Antibody Fv variants against a HEPN domain-containing protein from Methanobrevibacter

Target, the HEPN domain-containing protein: MEDIEEYEMGLPNGVGEAMLAHAIEKFDVKLEHSEFGPKLVGSYDELAKAKQFLADAIAERLKELEG

Starting Fv, with heavy (HC) and light (LC) chains each numbered sequentially: VH: EVQLVESGGGLVQPGGSLRLSCAASGFTFSHFQMNWVRQAPGKGLEWVGEIKPKVLGSTTHYAESVKGRFTISRDDSKNSLYLQMNSLKTEDTAVYYCARERDPWIISNDPRWYEGPWGQGTTVTVSS VL: DIVMTQTPLSLSVTPGQPASISCKSSQSLVYIGGITLLNWVLQKPGQSPQRLIYEVSKRDSGVPDRFSGSGSGTDFTLKISRVEAEDVGVYYCMQTLEGLTFGQGTKLEIK

Predicted structure:
Amino acid sequence: MEDIEEYEMGLPNGVGEAMLAHAIEKFDVKLEHSEFGPKLVGSYDELAKAKQFLADAIAERLKELEG
Amino acid sequence: EVQLVESGGGLVQPGGSLRLSCAASGFTFSHFQMNWVRQAPGKGLEWVGEIKPKVLGSTTHYAESVKGRFTISRDDSKNSLYLQMNSLKTEDTAVYYCARERDPWIISNDPRWYEGPWGQGTTVTVSS
Amino acid sequence: DIVMTQTPLSLSVTPGQPASISCKSSQSLVYIGGITLLNWVLQKPGQSPQRLIYEVSKRDSGVPDRFSGSGSGTDFTLKISRVEAEDVGVYYCMQTLEGLTFGQGTKLEIK
Repeated sequence: MEDIEEYEMGLPNGVGEAMLAHAIEKFDVKLEHSEFGPKLVGSYDELAKAKQFLADAIAERLKELEG
Repeated sequence: EVQLVESGGGLVQPGGSLRLSCAASGFTFSHFQMNWVRQAPGKGLEWVGEIKPKVLGSTTHYAESVKGRFTISRDDSKNSLYLQMNSLKTEDTAVYYCARERDPWIISNDPRWYEGPWGQGTTVTVSS
Repeated sequence: DIVMTQTPLSLSVTPGQPASISCKSSQSLVYIGGITLLNWVLQKPGQSPQRLIYEVSKRDSGVPDRFSGSGSGTDFTLKISRVEAEDVGVYYCMQTLEGLTFGQGTKLEIK
């Protein structure tokens, strides 16, 4: 594993409070606050997993609204 | 410096096989999705397929024109991307490029994270 | 499949004059979370393609600020405020939402 640098991710549109809490619980990422709003910080691998988790959750929520 | 170097092109008969390589340097290869793109003589750019980064299972997807005949793989320990081409047809004649694709949601302080380099390409000619 | 349609397919411009290339996608290129995955790629004569613009309007490193991208959803534009001789080549719009697909290309020539 060569990912010793920290990476960041802003919160995409559609992320709810419960989704965010679940992502932080499941992955080794930290919620930080900046002058541009909240962000997740962590290793690349953990952020990539958290990103995919959030994307899937948003997509599932959108399907429910269609139904 | 982010670099991609394709190799393995050549002349091959219809029905034959060829394996292309793409050597990557200057970035953490395993973090990136990789794509193969080709350009037939005098034509535009055509996507061949993709392979997801390691953390997303290195899953692959292909253009319909090559599905079942081409296989993309990667070896993250060697910073290398591969394209195995089987059952080659004359319409597969092209210059083949590899290109990396970063996750659009993820931010880095490294300016090289945002670079979008293409390699020089390797030429595949399929003819009798 | 997402179809990318460019207009015009050929463009002849007097040096120093502006140029504009339009790209339309068959469906929205907005990714979940709001990022629009539209890029512009230039292939200069005899060279490999090189990316100029990503996420609609963000210039790659080393790309002059006379290049600007704009648009939303399905309609996008690349503008060159003052065309120079080094800008000749074929310009492609490219989506990265589902695989990669390219427009037909726009050949830019100096008049």

All structures and binding effects described here, however plausible, are computed and have not been measured.

Design 1. Between the starting Fv and the variant with HC Trp105→Asp and HC Ile107→Ser, the better predicted binder is the variant. In CDR-H3, Trp105 lies against target Met9, Pro12, Lys51 and Ala55, whereas Asp105 contacts only Lys51 and forms a salt bridge with it. Ser107 gives up the isoleucine's packing against target Glu8 but keeps the backbone hydrogen bond. HC Ile106 and LC Ile32 also lose some packing. The new charge pair plausibly outweighs these losses, although neither edit is tested alone. Both are carried forward in the running best.

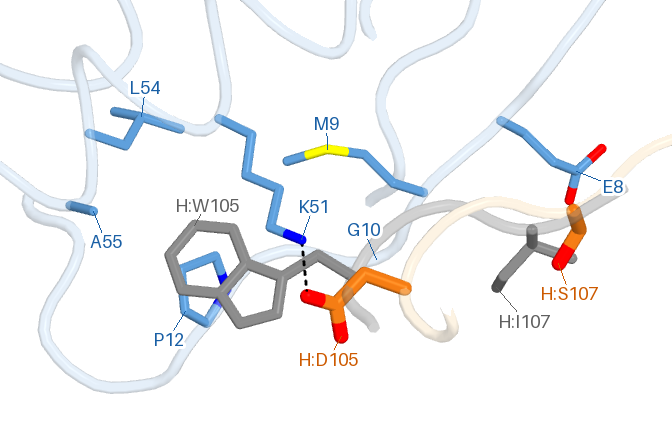
HC Trp105→Asp and Ile107→Ser with target Glu8, Met9, Pro12 and Lys51; old side chains are gray, new ones orange and target residues blue. Here and below, any dashes link polar atoms that lie close in one sampled model; the text goes by what most predictions agree on, which may be fewer bonds.

Design 2. When LC Tyr31→Asn is put into the binder, predicted affinity rises. This CDR-L1 tyrosine only grazes target Lys51, and the asparagine makes no lasting contact. Its neighbor LC Ile32, however, gains packing against target Pro12 and Ala55 and a backbone hydrogen bond with Asn13. The smaller side chain may let the loop settle closer to the target. This design becomes the running best.

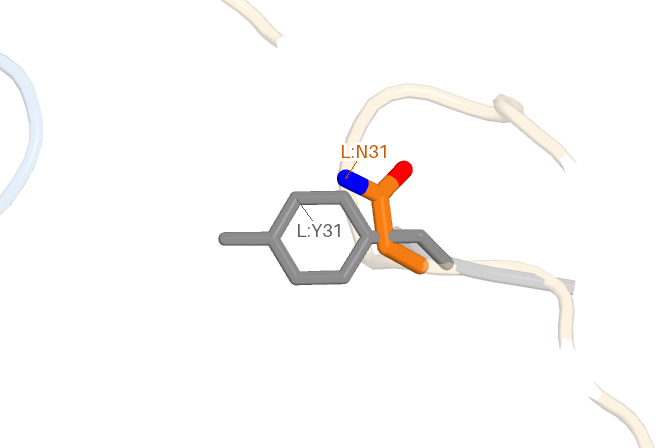
LC Tyr31→Asn, with the old binder laid onto the new pose and no target residue close enough to draw.

Design 3. As a result of HC Val55→Ile, HC Asp103→Ala and LC Gly34→Arg, much predicted affinity is lost. In the running best, Val55 of CDR-H2 rests against target Asp45 and Lys49, Asp103 of CDR-H3 forms a salt bridge with target Lys51, and Gly34 brushes target Asn13. The variant cannot be placed reliably on the target. Removing the salt bridge is a likely cause, but either larger side chain could contribute. The edits are dropped.

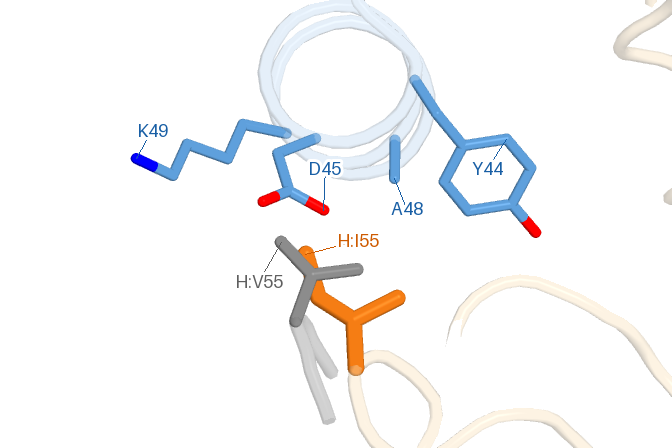
HC Val55→Ile with target Tyr44, Asp45, Ala48 and Lys49.

Design 4. It would seem that HC Ser107→Gly leaves predicted affinity about where it was. Both residues hydrogen-bond to target Glu8 from backbone to backbone, which suggests that the serine side chain adds little. The running best keeps Ser107.

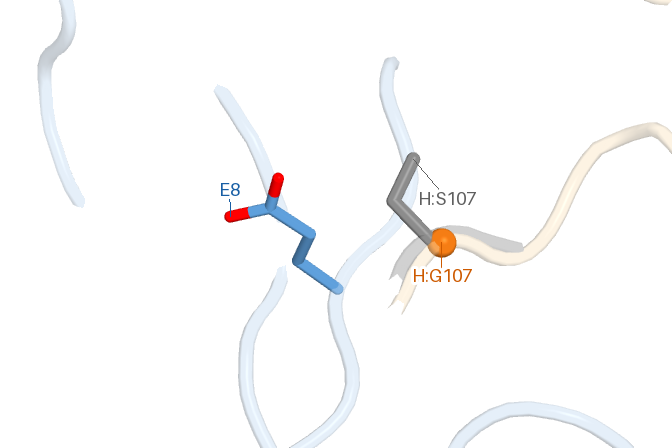
HC Ser107→Gly with target Glu8.

Design 5. If HC Val55→Lys and HC Asp110→Lys are made, the Fv is expected to bind far worse. Asp110 of CDR-H3 sits near the like charge of target Glu5, so reversal could in principle help. Val55, however, contacts target Lys49 as well as Asp45, and a lysine there may be repelled or crowded. No dependable complex emerges to separate these effects, and neither edit is kept.

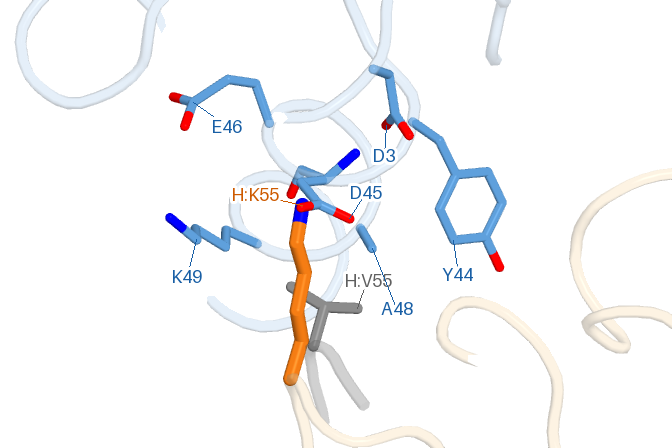
HC Val55→Lys laid onto the earlier design's pose, with target Asp45, Ala48 and Lys49.

Design 6. Introducing HC Asp103→Arg sharply lowers predicted affinity. The aspartate pairs with target Lys51, and the arginine variant has no well-defined binding mode. The edit probably replaces attraction with repulsion while also adding bulk. Asp103 stays.

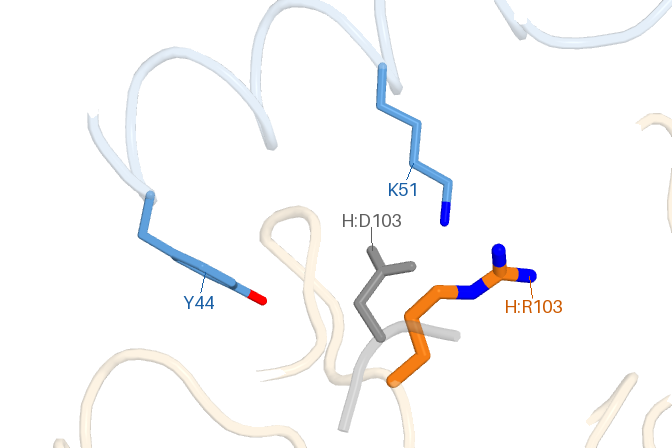
HC Asp103→Arg laid onto the earlier design's pose, with target Tyr44 and Lys51.

Design 7. Between the running best and the variant with HC Asp105→Ser, LC Ile32→Pro and LC Gly33→Ser, the better predicted binder is the running best. Ser105 offers target Lys51 a hydrogen bond in place of a salt bridge. Pro32 loses the isoleucine's packing against target Pro12, Ala55 and Ile58 and its backbone bonding to Asn13, perhaps because proline constrains the loop and lacks an amide hydrogen. Position 33 goes from marginal contact to none that persists. Either loop could account for the decline, and the edits are discarded.

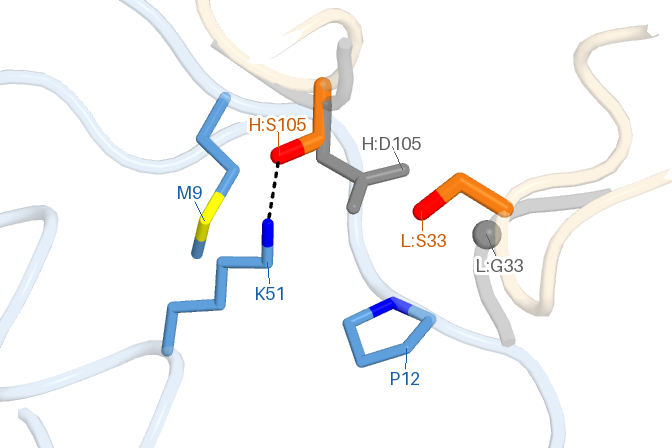
HC Asp105→Ser and LC Gly33→Ser with target Met9, Pro12 and Lys51.

Design 8. When HC Leu56→Lys is put into CDR-H2, predicted affinity falls. The leucine lightly touches target Ala48 and Gln52, whereas the lysine brings a positive charge near target Lys51, which probably repels it. The adjacent HC Val55 also exchanges its contacts with target Asp45 and Lys49 for Ala48. Leu56 is retained.

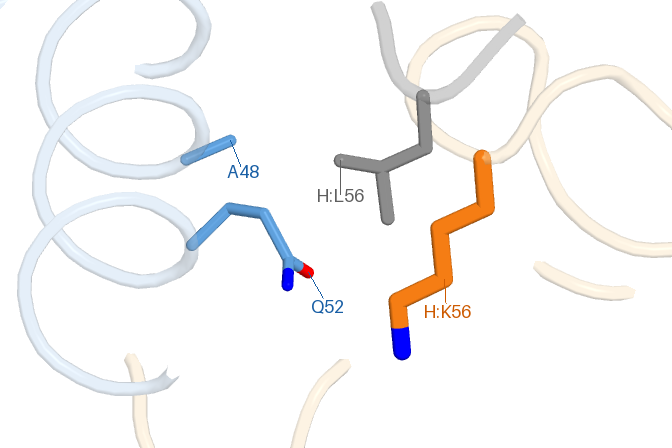
HC Leu56→Lys with target Ala48 and Gln52.

Design 9. As a result of HC Val55→Tyr and HC Ile106→Asn, a great deal of modelled affinity is lost. Ile106 of CDR-H3 nestles against target Tyr7, Tyr44 and Leu47, a largely nonpolar patch that should suit asparagine poorly. Tyrosine may also be too large for the valine's place beside target Asp45 and Lys49. The variant's own contacts cannot be assigned with confidence, and it is set aside.

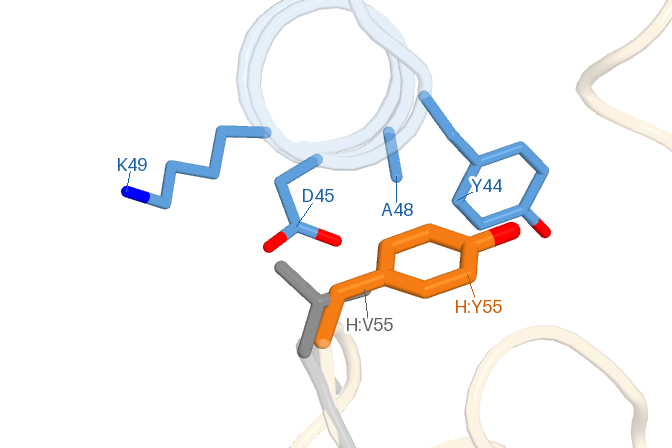
HC Val55→Tyr laid onto the earlier design's pose, with target Tyr44, Asp45, Ala48 and Lys49.

Design 10. It would seem that HC His31→Val leaves predicted affinity far lower. This CDR-H1 histidine lies against target Asp3 and Tyr44, and its backbone hydrogen-bonds to Tyr44. With valine, no reliable complex is obtained. A short, branched, nonpolar side chain presumably cannot reproduce the fit of the flat, polar ring. His31 stays.

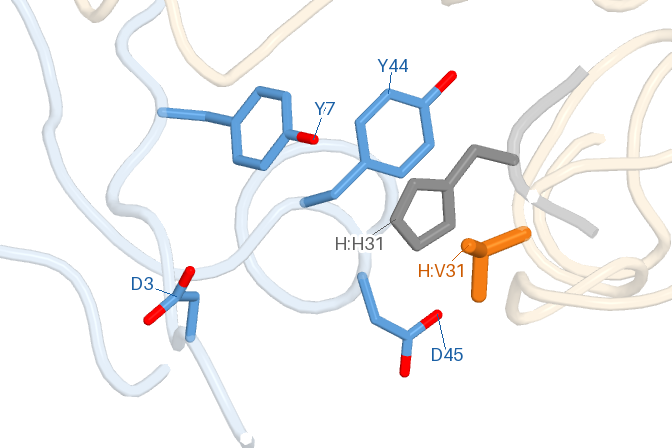
HC His31→Val with target Asp3, Tyr7, Tyr44 and Asp45.

Design 11. If LC Lys58→Asn is made, the Fv is expected to bind about equally well. Neither residue at this CDR-L2 position is in sustained contact with the target, which probably explains the indifference. The edit is not adopted.

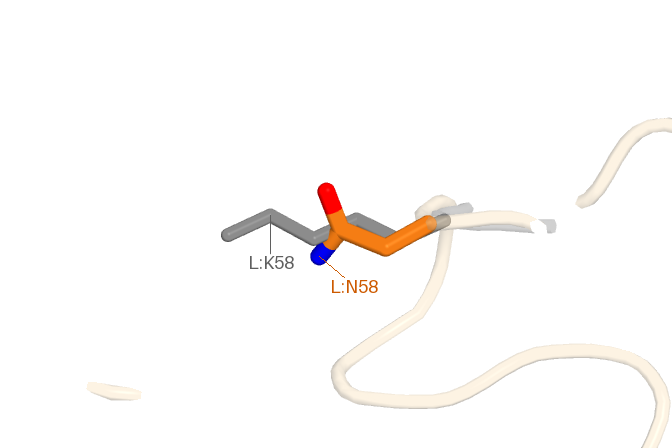
LC Lys58→Asn, with no target residue close enough to draw.

Design 12. Introducing HC His31→Phe greatly lowers predicted affinity. The backbone bond to target Tyr44 survives, but the ring now meets target Asp45 and Lys49 instead of Asp3 and Tyr44. The Fv shifts, separating HC Val55 from Asp45 and Lys49, and LC Ile32 from target Pro12. Together with design 10, this suggests that histidine's size and polarity matter, and that an aromatic ring alone is insufficient. The running best is unchanged.

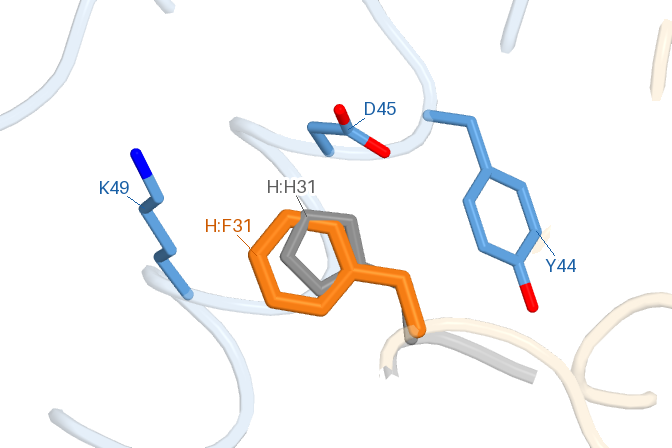
HC His31→Phe with target Tyr44, Asp45 and Lys49, the old binder laid onto the new pose.

Design 13. Between the running best and the variant with HC Asp103→Arg and HC Ser107→Thr, the better predicted binder is by far the running best. The variant has no trustworthy placement, so it is unclear whether Thr107 keeps the backbone bond to target Glu8. Reversing the charge that faces target Lys51 is enough for a large loss in design 6, so little can be inferred about threonine. Both edits are dropped.

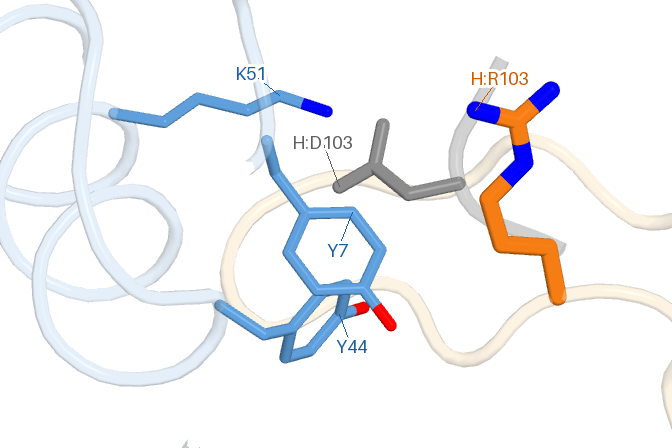
HC Asp103→Arg laid onto the earlier design's pose, with target Tyr7, Tyr44 and Lys51.

Design 14. When HC Asp105→Arg and HC Ser108→Leu are put into CDR-H3, predicted affinity falls steeply. Arginine replaces an acidic partner of target Lys51 with a like charge, and leucine adds bulk where serine fits against target Tyr7. Either could explain why the variant finds no settled position on the target. Neither is kept.

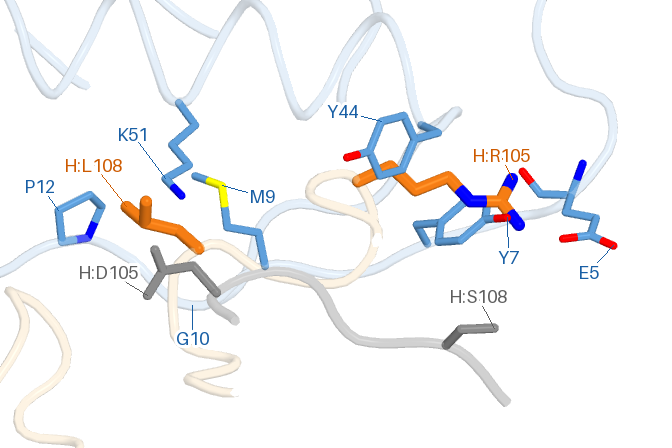
HC Asp105→Arg and Ser108→Leu laid onto the earlier design's pose, with target Tyr7, Met9, Tyr44 and Lys51.

Design 15. As a result of HC Asp105→Asn and HC Ser107→Arg, predicted affinity is lost. Asn105 still touches target Lys51, but a hydrogen bond replaces the salt bridge. Arg107 keeps the backbone bond to target Glu8 and adds packing and a salt bridge there, while LC Ile32 loses contact with target Pro12. The new charge pair apparently does not offset the losses. As in design 7, the result is consistent with a preference for an acid at 105 without isolating it. The running best stands.

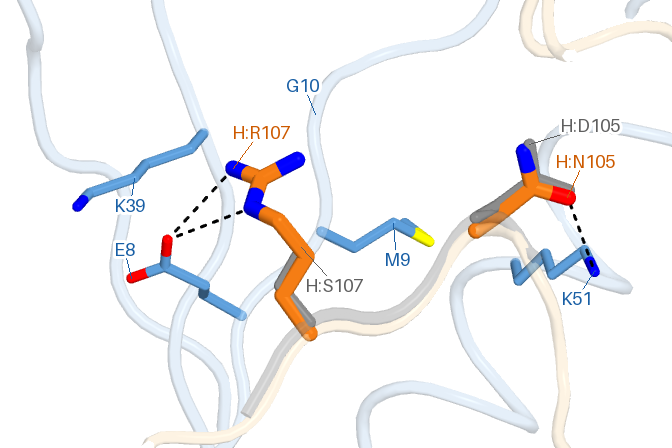
HC Asp105→Asn and Ser107→Arg with target Glu8, Met9, Lys39 and Lys51.

Design 16. It would seem that HC Pro53→Ser, HC Ser107→Asp and LC Ile32→Leu leave predicted affinity higher. Where Pro53 of CDR-H2 only skims target Tyr44, serine lies against it and forms a hydrogen bond. Asp107 preserves the backbone bond to target Glu8. Leu32 keeps contact with target Pro12 and adds Gly10, but gives up Asn13, Ala55 and Ile58. Elsewhere, HC Thr28 gains a hydrogen bond to target Asp3, and HC Val55 and Leu56 gain packing against target Tyr44 and Ala48, respectively. HC His31 loses its backbone bond to Tyr44, and HC Asp103 loses packing against target Lys51 but keeps the salt bridge. A closer fit of CDR-H2 may underlie the gain, though no single edit can be credited. All three enter the running best.

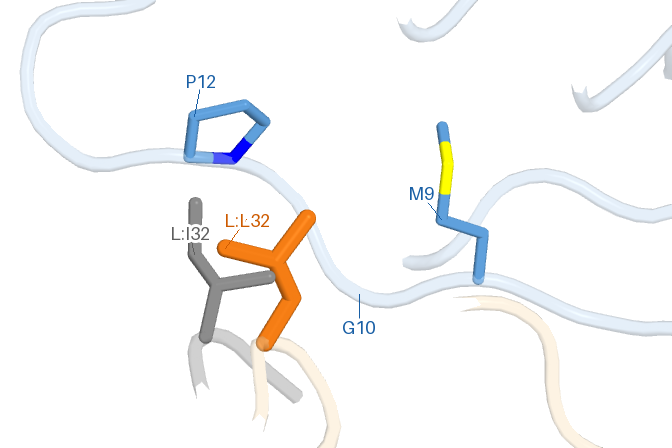
LC Ile32→Leu with target Met9, Gly10 and Pro12, the old binder laid onto the new pose.

Design 17. If HC Val55→Glu and HC Asp105→Lys are made, the Fv is expected to bind far worse. Val55 now sits against target Tyr44, Ala48 and Lys49, where a carboxylate may be costly to bury. Lys105 would put a like charge in place of a salt bridge to target Lys51. No credible complex is available to distinguish these explanations, and the edits are discarded.

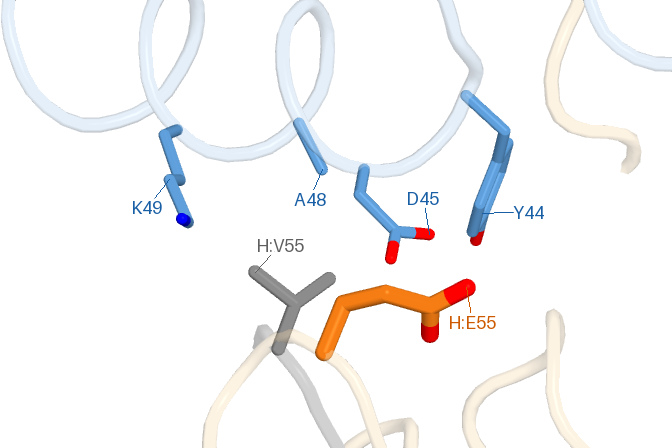
HC Val55→Glu with target Tyr44, Asp45, Ala48 and Lys49.

Design 18. Introducing HC His31→Thr and HC Arg112→Phe strongly lowers predicted affinity. In the running best, His31 contacts target Tyr44, while Arg112 of CDR-H3 lies along target Ile4 and hydrogen-bonds to the backbone of target Glu2. The variant's binding geometry is unresolved. A phenylalanine side chain cannot donate that bond, and other replacements of His31 fare badly alone, so both edits may contribute. Neither is kept.

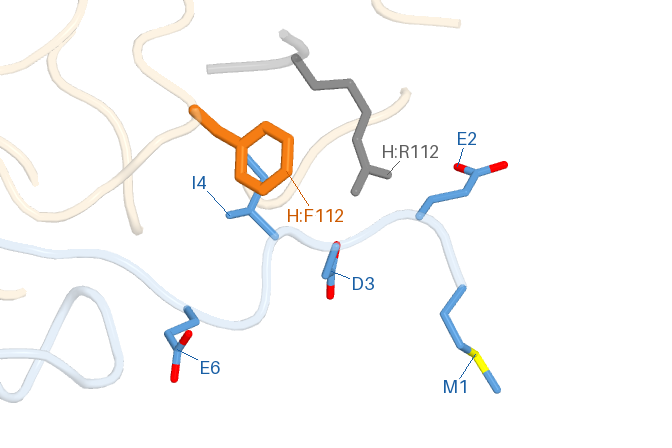
HC Arg112→Phe laid onto the earlier design's pose, with target Glu2, Asp3 and Ile4.

The overall best is design 16, which is predicted to bind far better than the starting Fv through a confidently modelled interface. It carries HC Pro53→Ser, Trp105→Asp and Ile107→Asp, with LC Tyr31→Asn and Ile32→Leu.

Final sequence: VH: EVQLVESGGGLVQPGGSLRLSCAASGFTFSHFQMNWVRQAPGKGLEWVGEIKSKVLGSTTHYAESVKGRFTISRDDSKNSLYLQMNSLKTEDTAVYYCARERDPDIDSNDPRWYEGPWGQGTTVTVSS VL: DIVMTQTPLSLSVTPGQPASISCKSSQSLVNLGGITLLNWVLQKPGQSPQRLIYEVSKRDSGVPDRFSGSGSGTDFTLKISRVEAEDVGVYYCMQTLEGLTFGQGTKLEIK

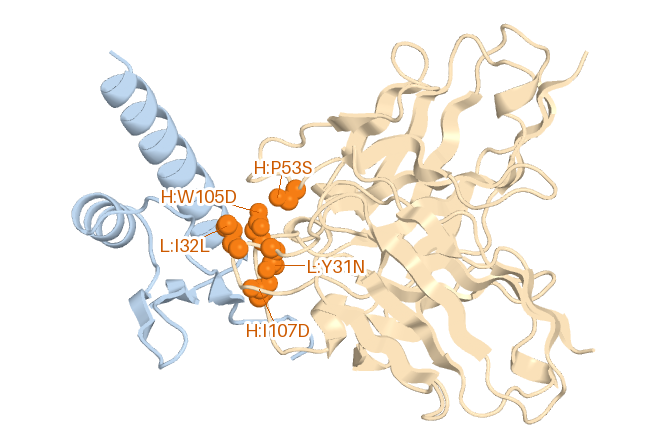
The whole final complex, with the target pale blue, the binder pale orange and side chains that differ from the start as orange spheres.

The predictions favor a binder that meets target Lys51, on a helix, with acidic side chains at HC 103 and 105. Around target Tyr44 they favor histidine at HC 31 and, on evidence from combined edits only, a small hydrogen-bonding residue at HC 53 and compact nonpolar residues at HC 55 and 106. In the final model, HC Ile106, Ser108 and Trp113 also cover target Tyr7, HC Thr28 and Arg112 hydrogen-bond to the target's N-terminal loop, and an aliphatic residue at LC 32 rests against target Pro12. Beside it, asparagine is preferred to tyrosine at LC 31. HC 107 holds the target strand at Glu8 through its backbone and accommodates varied side chains.

The predictions disfavor positive charge near target Lys51, as seen with single edits at HC 56 and 103 and suggested by combined edits at HC 105. They also argue against replacing HC His31 and, less directly, against bulk or charge at HC 55, a polar residue at HC 106 and proline at LC 32.